Biochemist: The target is Peptidase C26 from Betaproteobacteria.

Target sequence: MAHWVMSRDVMVFMIPSVSGDGIVHRSSIRLSDYPQYLDGLVLQGGADISPQCYGEEALQAEWAGDRLRDAYEMELLHEFMEAGRPVLGICRGAQLINVALGGTLYQDIATQYERPEVHVHEAYDAHAHAITWEAGSGLGKLYPECDGGRVISIHHQAIKALGKGLRVEARSIEDGLIEAVRLEGKPYVLGLQWHPEFHPPGSADLLNCNPILDEFLTAAKARHW

Starting minibinder: QDDDWDYSSSIIFVFYKKEGDNEEVIEILFPLLLPLIEFLKKNNFPEYTFVFRSKDDESKKLFKEFLLEHGGVRVRDDKDNGLRLRAKPR

Predicted structure:
Amino acid sequence: MAHWVMSRDVMVFMIPSVSGDGIVHRSSIRLSDYPQYLDGLVLQGGADISPQCYGEEALQAEWAGDRLRDAYEMELLHEFMEAGRPVLGICRGAQLINVALGGTLYQDIATQYERPEVHVHEAYDAHAHAITWEAGSGLGKLYPECDGGRVISIHHQAIKALGKGLRVEARSIEDGLIEAVRLEGKPYVLGLQWHPEFHPPGSADLLNCNPILDEFLTAAKARHW
Amino acid sequence: QDDDWDYSSSIIFVFYKKEGDNEEVIEILFPLLLPLIEFLKKNNFPEYTFVFRSKDDESKKLFKEFLLEHGGVRVRDDKDNGLRLRAKPR
């Protein structure tokens, strides 16, 4: 992730995601300070989001997620949005954006979705599949020369019901699963279900995701002043 | 010599500094770092990791020096195009 972001002339700062939601709120850590000093937020992939975050019980113990990490990252997301700072969510990060805005997830595509195509595989490059832009989407305008592309998408959970103010930006061609969402209006908030960081530069097969990175960084630079 | 970090559990921020003001990097990050280091120490984390990546070698040196001075940390340089700093509480 940082290698892809740092491929541009921007400084990258990474911190560990901490657990202990109640401890964070009662410590000297003030998440509202972060958007005062930092220009943009990137939410990475990771473990499953806890179903309790979207009003459900875990259907299986291995899908229970990490409620403390979820709460911490959702609060940070809300602080960046309230400060008008851009957010980019990748894989789990896109799902977290959706849930933070009141949406829901499929806890497991294979058991809950009628046509669960190849979204989980042992080899990352074996999970390339075709996506298409939604009509009138920002991604469609960003890529006027094509209707979509092939992307590396590795996940067993997916966006089900949209969060408030989100619109669909892209879908998987084979099964119609949501692959990208964007917050309408301001601030810039974009979620991608695929992994741009796994796309080699100059690939003839995979989508060049640098226009998306540049769009996000343009928003981050504009909010800087 | 691969790093055993779990980058998937890290939160990534991007930021811009004023051109020619390398000390601005510390002024941006300092108010965020000290409360976080205090939290990790209070909760007995045996090790925690901060990553600062920039193509600017002077900014990386200032960030490294600042962590060593204020965090009681051990710093590990990244082999690639970035600086990766690991902190171990005392």

Structural biologist: All structures and binding effects here are computed predictions, not experimental findings.

Biochemist: The first variant changes the binder's I to N at position 28 and L to Q at position 33. The old residues touch target Y37 and F13, respectively. What happens?

Structural biologist: It is a far poorer predicted binder, with no reliable pose. Polar amides probably suit those aromatic neighbours badly. The start remains the working design.

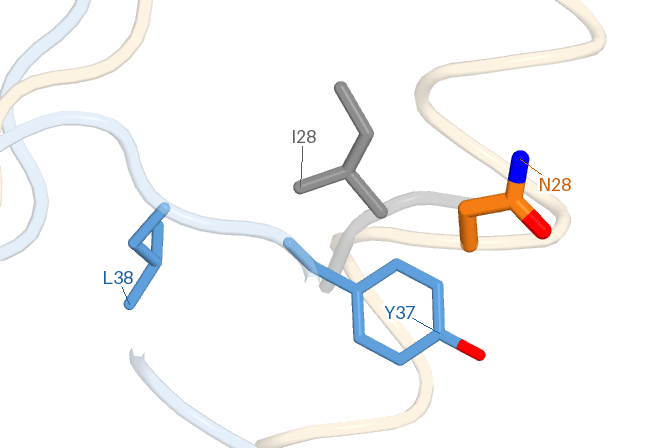
I to N at position 28 near target Y37 and L38, with the old side chain gray, the new orange and the target blue. Here and below, any dashes link polar atoms that lie close in one sampled model; the text follows the consensus of the predictions, so the two can differ.

Biochemist: What about F to I at position 13 and L to I at position 32? The strand phenylalanine reaches target F13, L41 and F80, among others; the helix leucine touches target D33, Y34, Y37 and L38.

Structural biologist: That comes out behind in the prediction. Position 13 keeps its backbone pairing but loses packing, including target L41 and F80, while position 32 loses target L38. Isoleucine may fill both spaces less well.

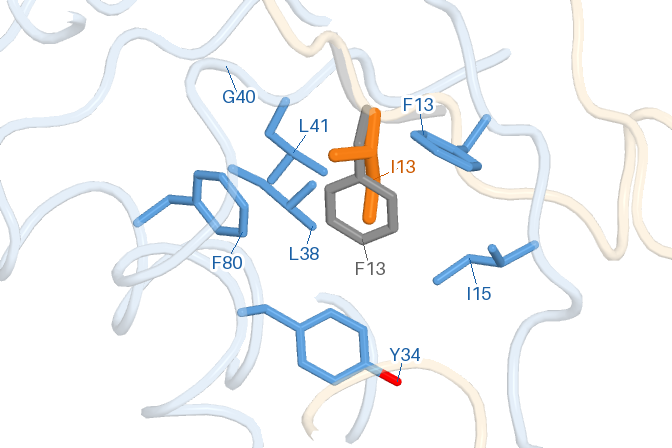
F to I at position 13, among target Y34, L38, L41 and F80.

Biochemist: Next come L to I at position 29 and L to F at position 33, helix residues that both touch target F13.

Structural biologist: This is a better predicted binder and becomes the working design. Both keep that contact; position 29 adds target Y37, and position 33 adds target I15, Y34 and L38. Fuller hydrophobic packing probably helps.

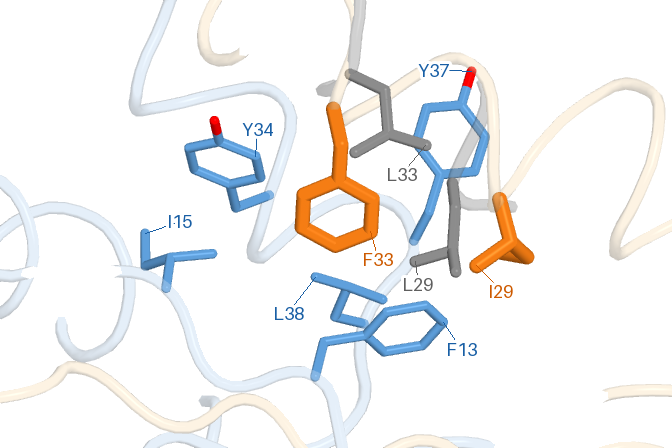
L to I at position 29 and L to F at position 33, near target F13, Y34 and Y37.

Biochemist: And the loop mutations S to N at position 9 and S to G at position 54? The first serine pairs with target S17's backbone; the second grazes target M6, V10 and M11.

Structural biologist: The variant falls far behind in the prediction. The asparagine keeps the pairing and adds a hydrogen bond to target R69, so the contacts don't explain the drop.

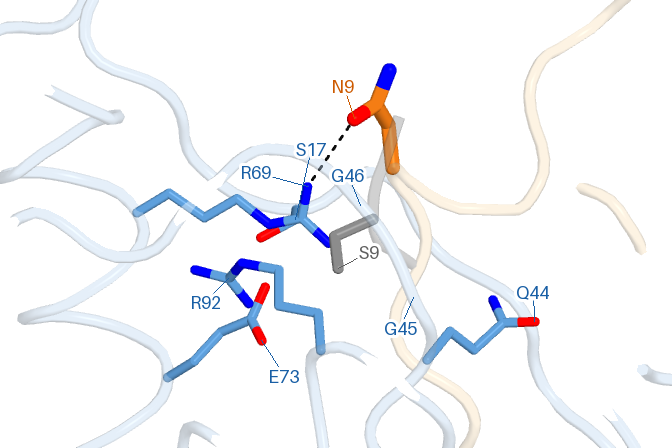
S to N at position 9, near target S17 and R69.

Biochemist: How about L to I at position 36 and F to H at position 50? Both originals touch target I15, and the leucine also meets target I29.

Structural biologist: A far poorer predicted binder results, with no dependable placement. Altered branching or a more polar ring may disrupt this hydrophobic patch.

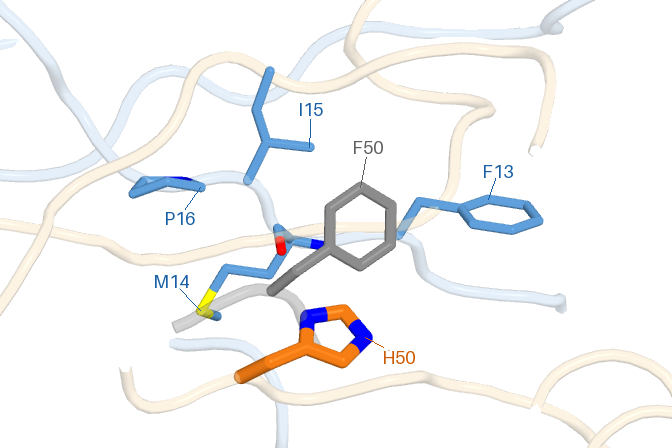
F to H at position 50, overlaid on the earlier pose near target F13 and I15.

Biochemist: Take I to V at position 28, against target Y37, and F to I at position 63, against target F13.

Structural biologist: In the prediction, it comes out behind. Valine retains its contact, but position 63, on the second helix, no longer reaches target F13, a plausible cause.

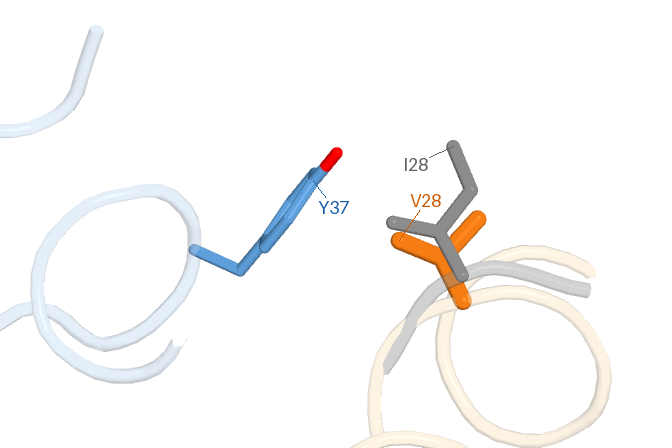
I to V at position 28, beside target Y37.

Biochemist: What of I to S at position 12 and F to Y at position 39? The isoleucine touches target M1, M14, V42 and Q44; the phenylalanine, target G22, I23 and I29.

Structural biologist: Predicted binding is about level, and neither is kept. Serine retains the backbone pairing and hydrogen-bonds to target Q44, perhaps offsetting lost packing. Tyrosine trades target I29 for V18.

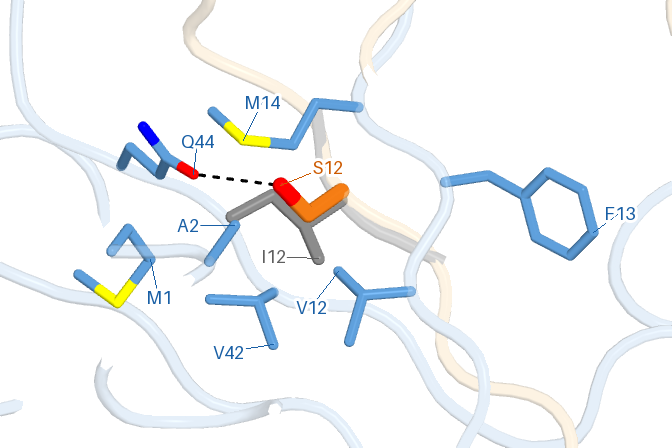
I to S at position 12, near target M14, V42 and Q44.

Biochemist: Now Y to S at position 7, which has no stable contact, and L to W at position 32, against target D33, Y34, Y37 and L38.

Structural biologist: It comes out far behind in the prediction, without a convincing pose. Tryptophan may be too bulky there.

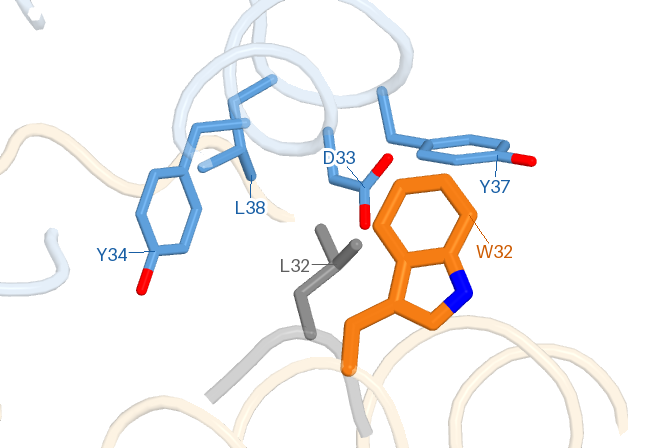
L to W at position 32, overlaid on the earlier pose near target Y34 and Y37.

Biochemist: And F to N at position 45 with S to F at position 54? The loop phenylalanine touches target V18; the serine only brushes the target.

Structural biologist: That is a poorer predicted binder. Position 54 now rests against target M11, but position 45 loses its contact, which may outweigh the gain.

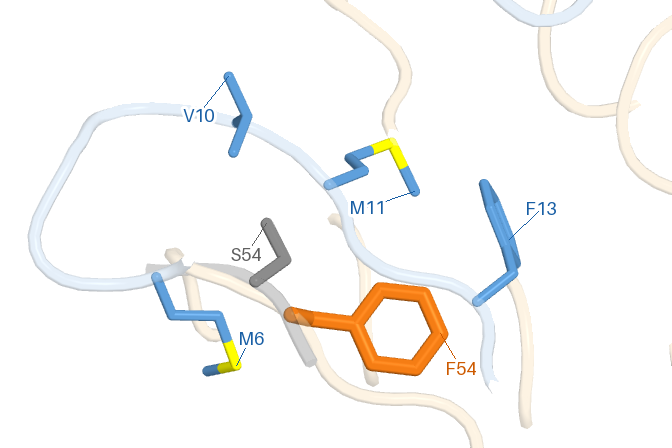
S to F at position 54, near target M6, V10 and M11.

Biochemist: What about L to M at position 36 and F to Y at position 50, the pair touching target I15?

Structural biologist: The prediction puts it far behind, with no trustworthy pose. Even conservative changes fare badly together here, suggesting a close fit.

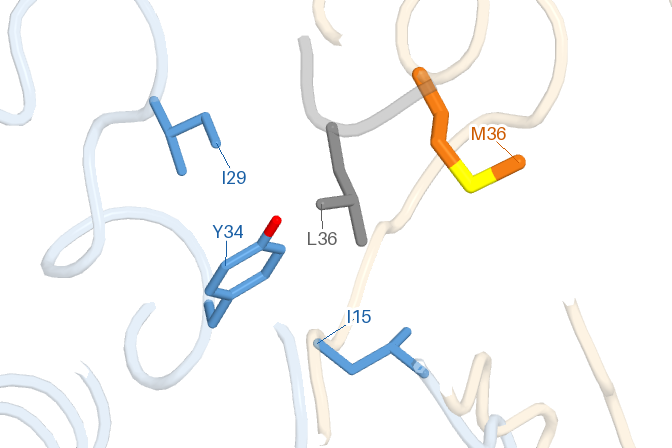
L to M at position 36, overlaid on the earlier pose near target I15 and I29.

Biochemist: Next is L to N at position 32, against the target helix bearing Y34 and Y37, with K to L at position 55, which skims target M6 through D9.

Structural biologist: It is a much poorer predicted binder, and its placement is uncertain. Burying an amide against those rings could be costly.

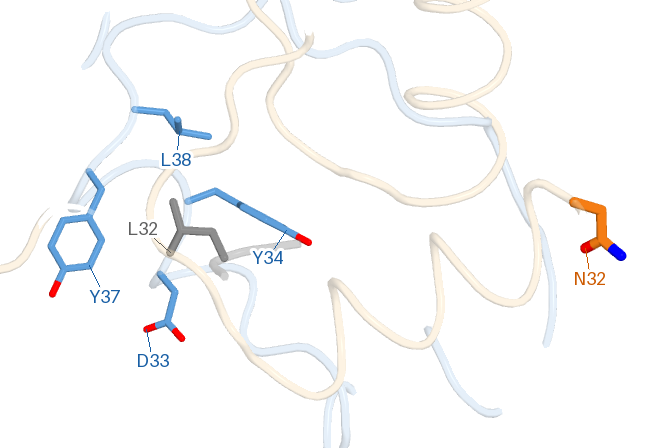
L to N at position 32, overlaid on the earlier pose near target Y34 and Y37.

Biochemist: And L to F at position 32, facing that same helix, with F to D at position 39, which touches target G22, I23 and I29?

Structural biologist: This comes out ahead in the prediction, and both mutations join the working design. Position 32 exchanges target L38 for I29, while aspartate hydrogen-bonds to target S28's side chain and backbone. A ring may suit the tyrosines and a carboxylate the polar loop, though neither effect is isolated.

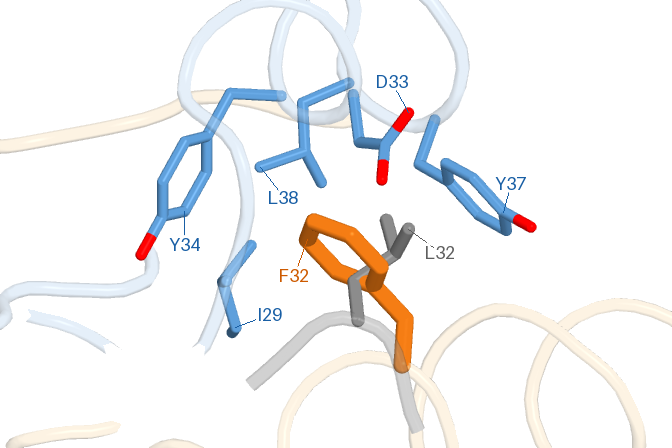
L to F at position 32, near target I29, Y34 and Y37.

Biochemist: Consider Y to L at position 16 and F to Y at position 32. The tyrosine lies against target V10, L217, A220 and K221; the phenylalanine against target I29, D33, Y34 and Y37.

Structural biologist: That gives a far poorer predicted binder with no settled pose. Leucine may cover too little surface, or the added hydroxyl may fit badly.

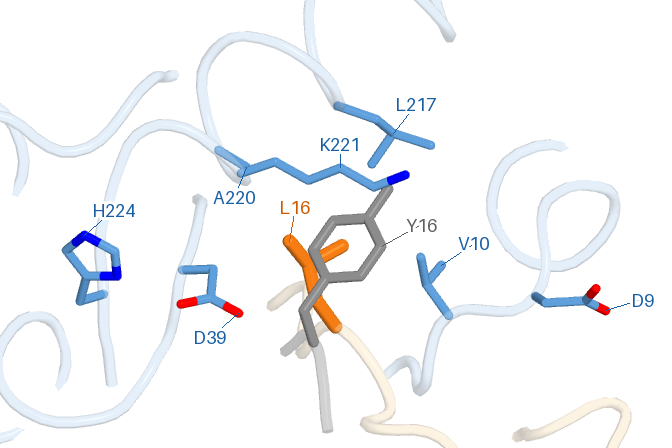
Y to L at position 16, near target V10, L217 and K221.

Biochemist: What about W to F at position 5, which lacks a consistent contact, and R to F at position 53, a second-strand residue touching target A2 and M6?

Structural biologist: The prediction is essentially unchanged, so the working design stays. Position 5 gains target P16, and position 53 adds packing with target V12 and M14. Extra contacts need not bring improvement.

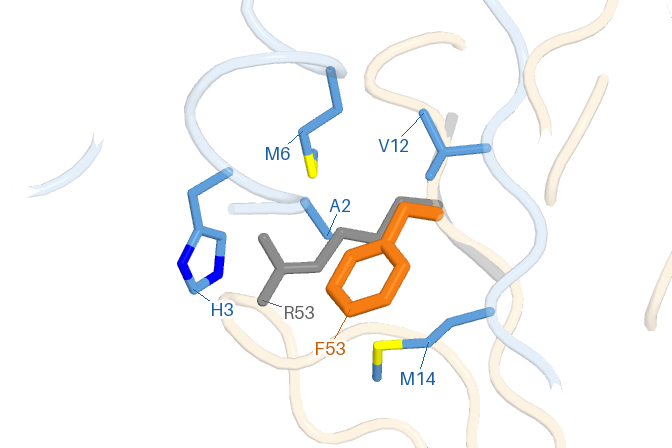
R to F at position 53, near target M6, V12 and M14.

Biochemist: Then N to L at position 43, which grazes target I23, and K to Y at position 55, which touches target M6 and hydrogen-bonds to target S7's backbone?

Structural biologist: It lands far behind in the prediction and cannot be placed reliably. Losing the lysine's hydrogen bond may contribute.

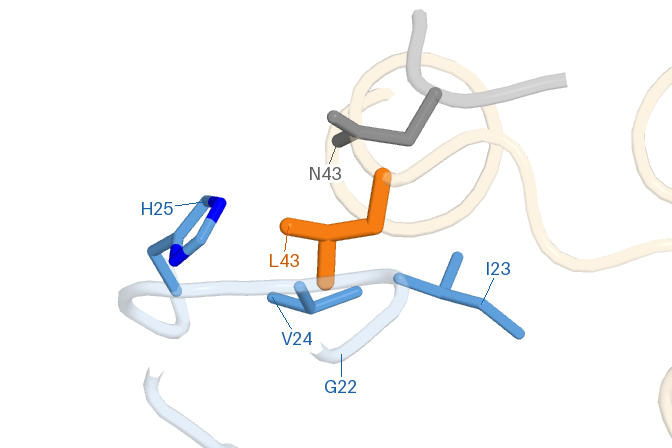
N to L at position 43, overlaid on the earlier pose near target I23.

Biochemist: How about F to E at position 32, against target D33 and the tyrosines, and S to K at position 54, lightly touching target M6, V10 and M11?

Structural biologist: This is a far poorer predicted binder, lacking a credible pose. Glutamate removes the ring and might repel target D33.

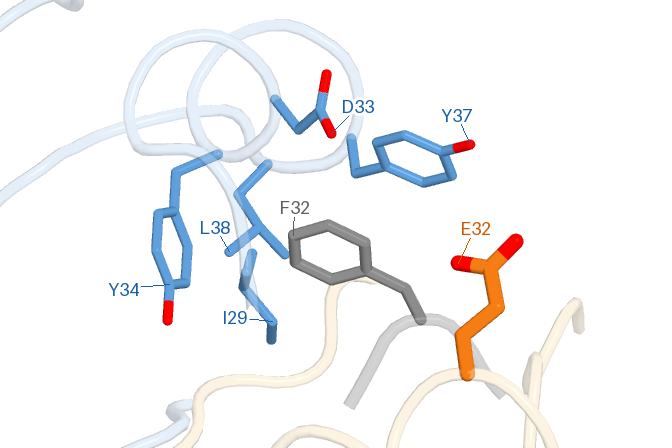
F to E at position 32, overlaid on the earlier pose near target D33 and Y37.

Biochemist: And Y to M at position 16, whose contacts include target L217 and H224, with F to N at position 50, against target F13 and I15?

Structural biologist: It comes out far behind in the prediction. Those contacts disappear, and binder V14 loses target F216 and L217. Removing either ring could be responsible.

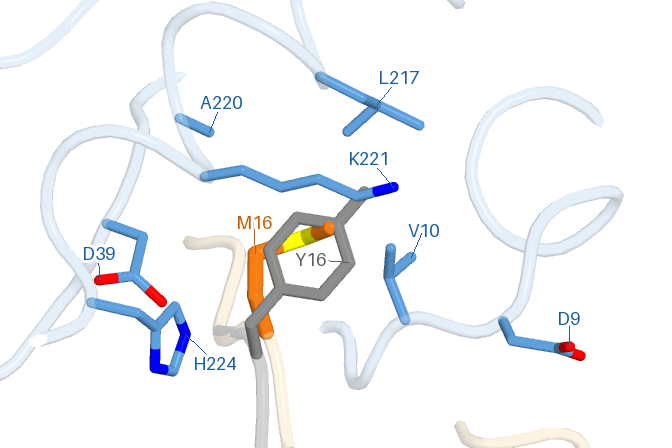
Y to M at position 16, near target V10, L217 and H224.

Biochemist: Which design is best overall?

Structural biologist: The working design carrying I29, F32, F33 and D39. It is a far better predicted binder than the start, with a confidently modelled interface.

Final sequence: QDDDWDYSSSIIFVFYKKEGDNEEVIEIIFPFFLPLIEDLKKNNFPEYTFVFRSKDDESKKLFKEFLLEHGGVRVRDDKDNGLRLRAKPR

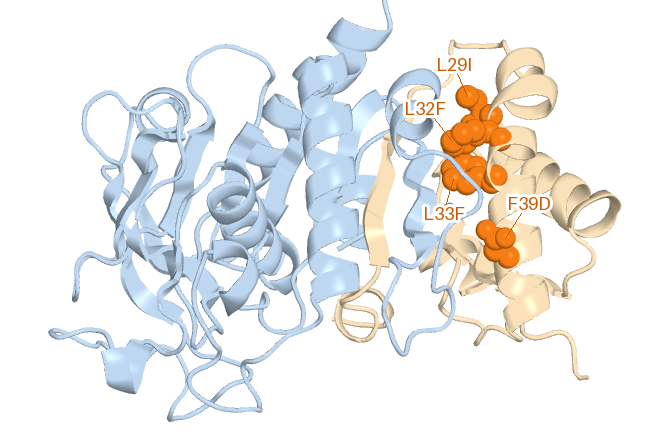
The final complex, with the target pale blue, the binder pale orange and mutated side chains as orange spheres.

Biochemist: So what does this target want from a binder?

Structural biologist: The predictions favor backbone pairing through binder strand positions 11 to 15, 51 and 53, with hydrophobic side chains at 11, 13, 14 and 15. Position 12 appears to tolerate serine. On the binder's helix, they favor I29, F32 and F33 against the target's aromatic patch of F13, Y34 and Y37, leucine at 36, and aspartate at 39 for hydrogen bonding to target S28.

They also favor keeping the binder's rings at F13, Y16, F50 and F63, and avoiding polar residues at 28, 32, 33 and 50 or rings larger than phenylalanine at 32. Every variant pairs two mutations, so each single-position preference remains an inference.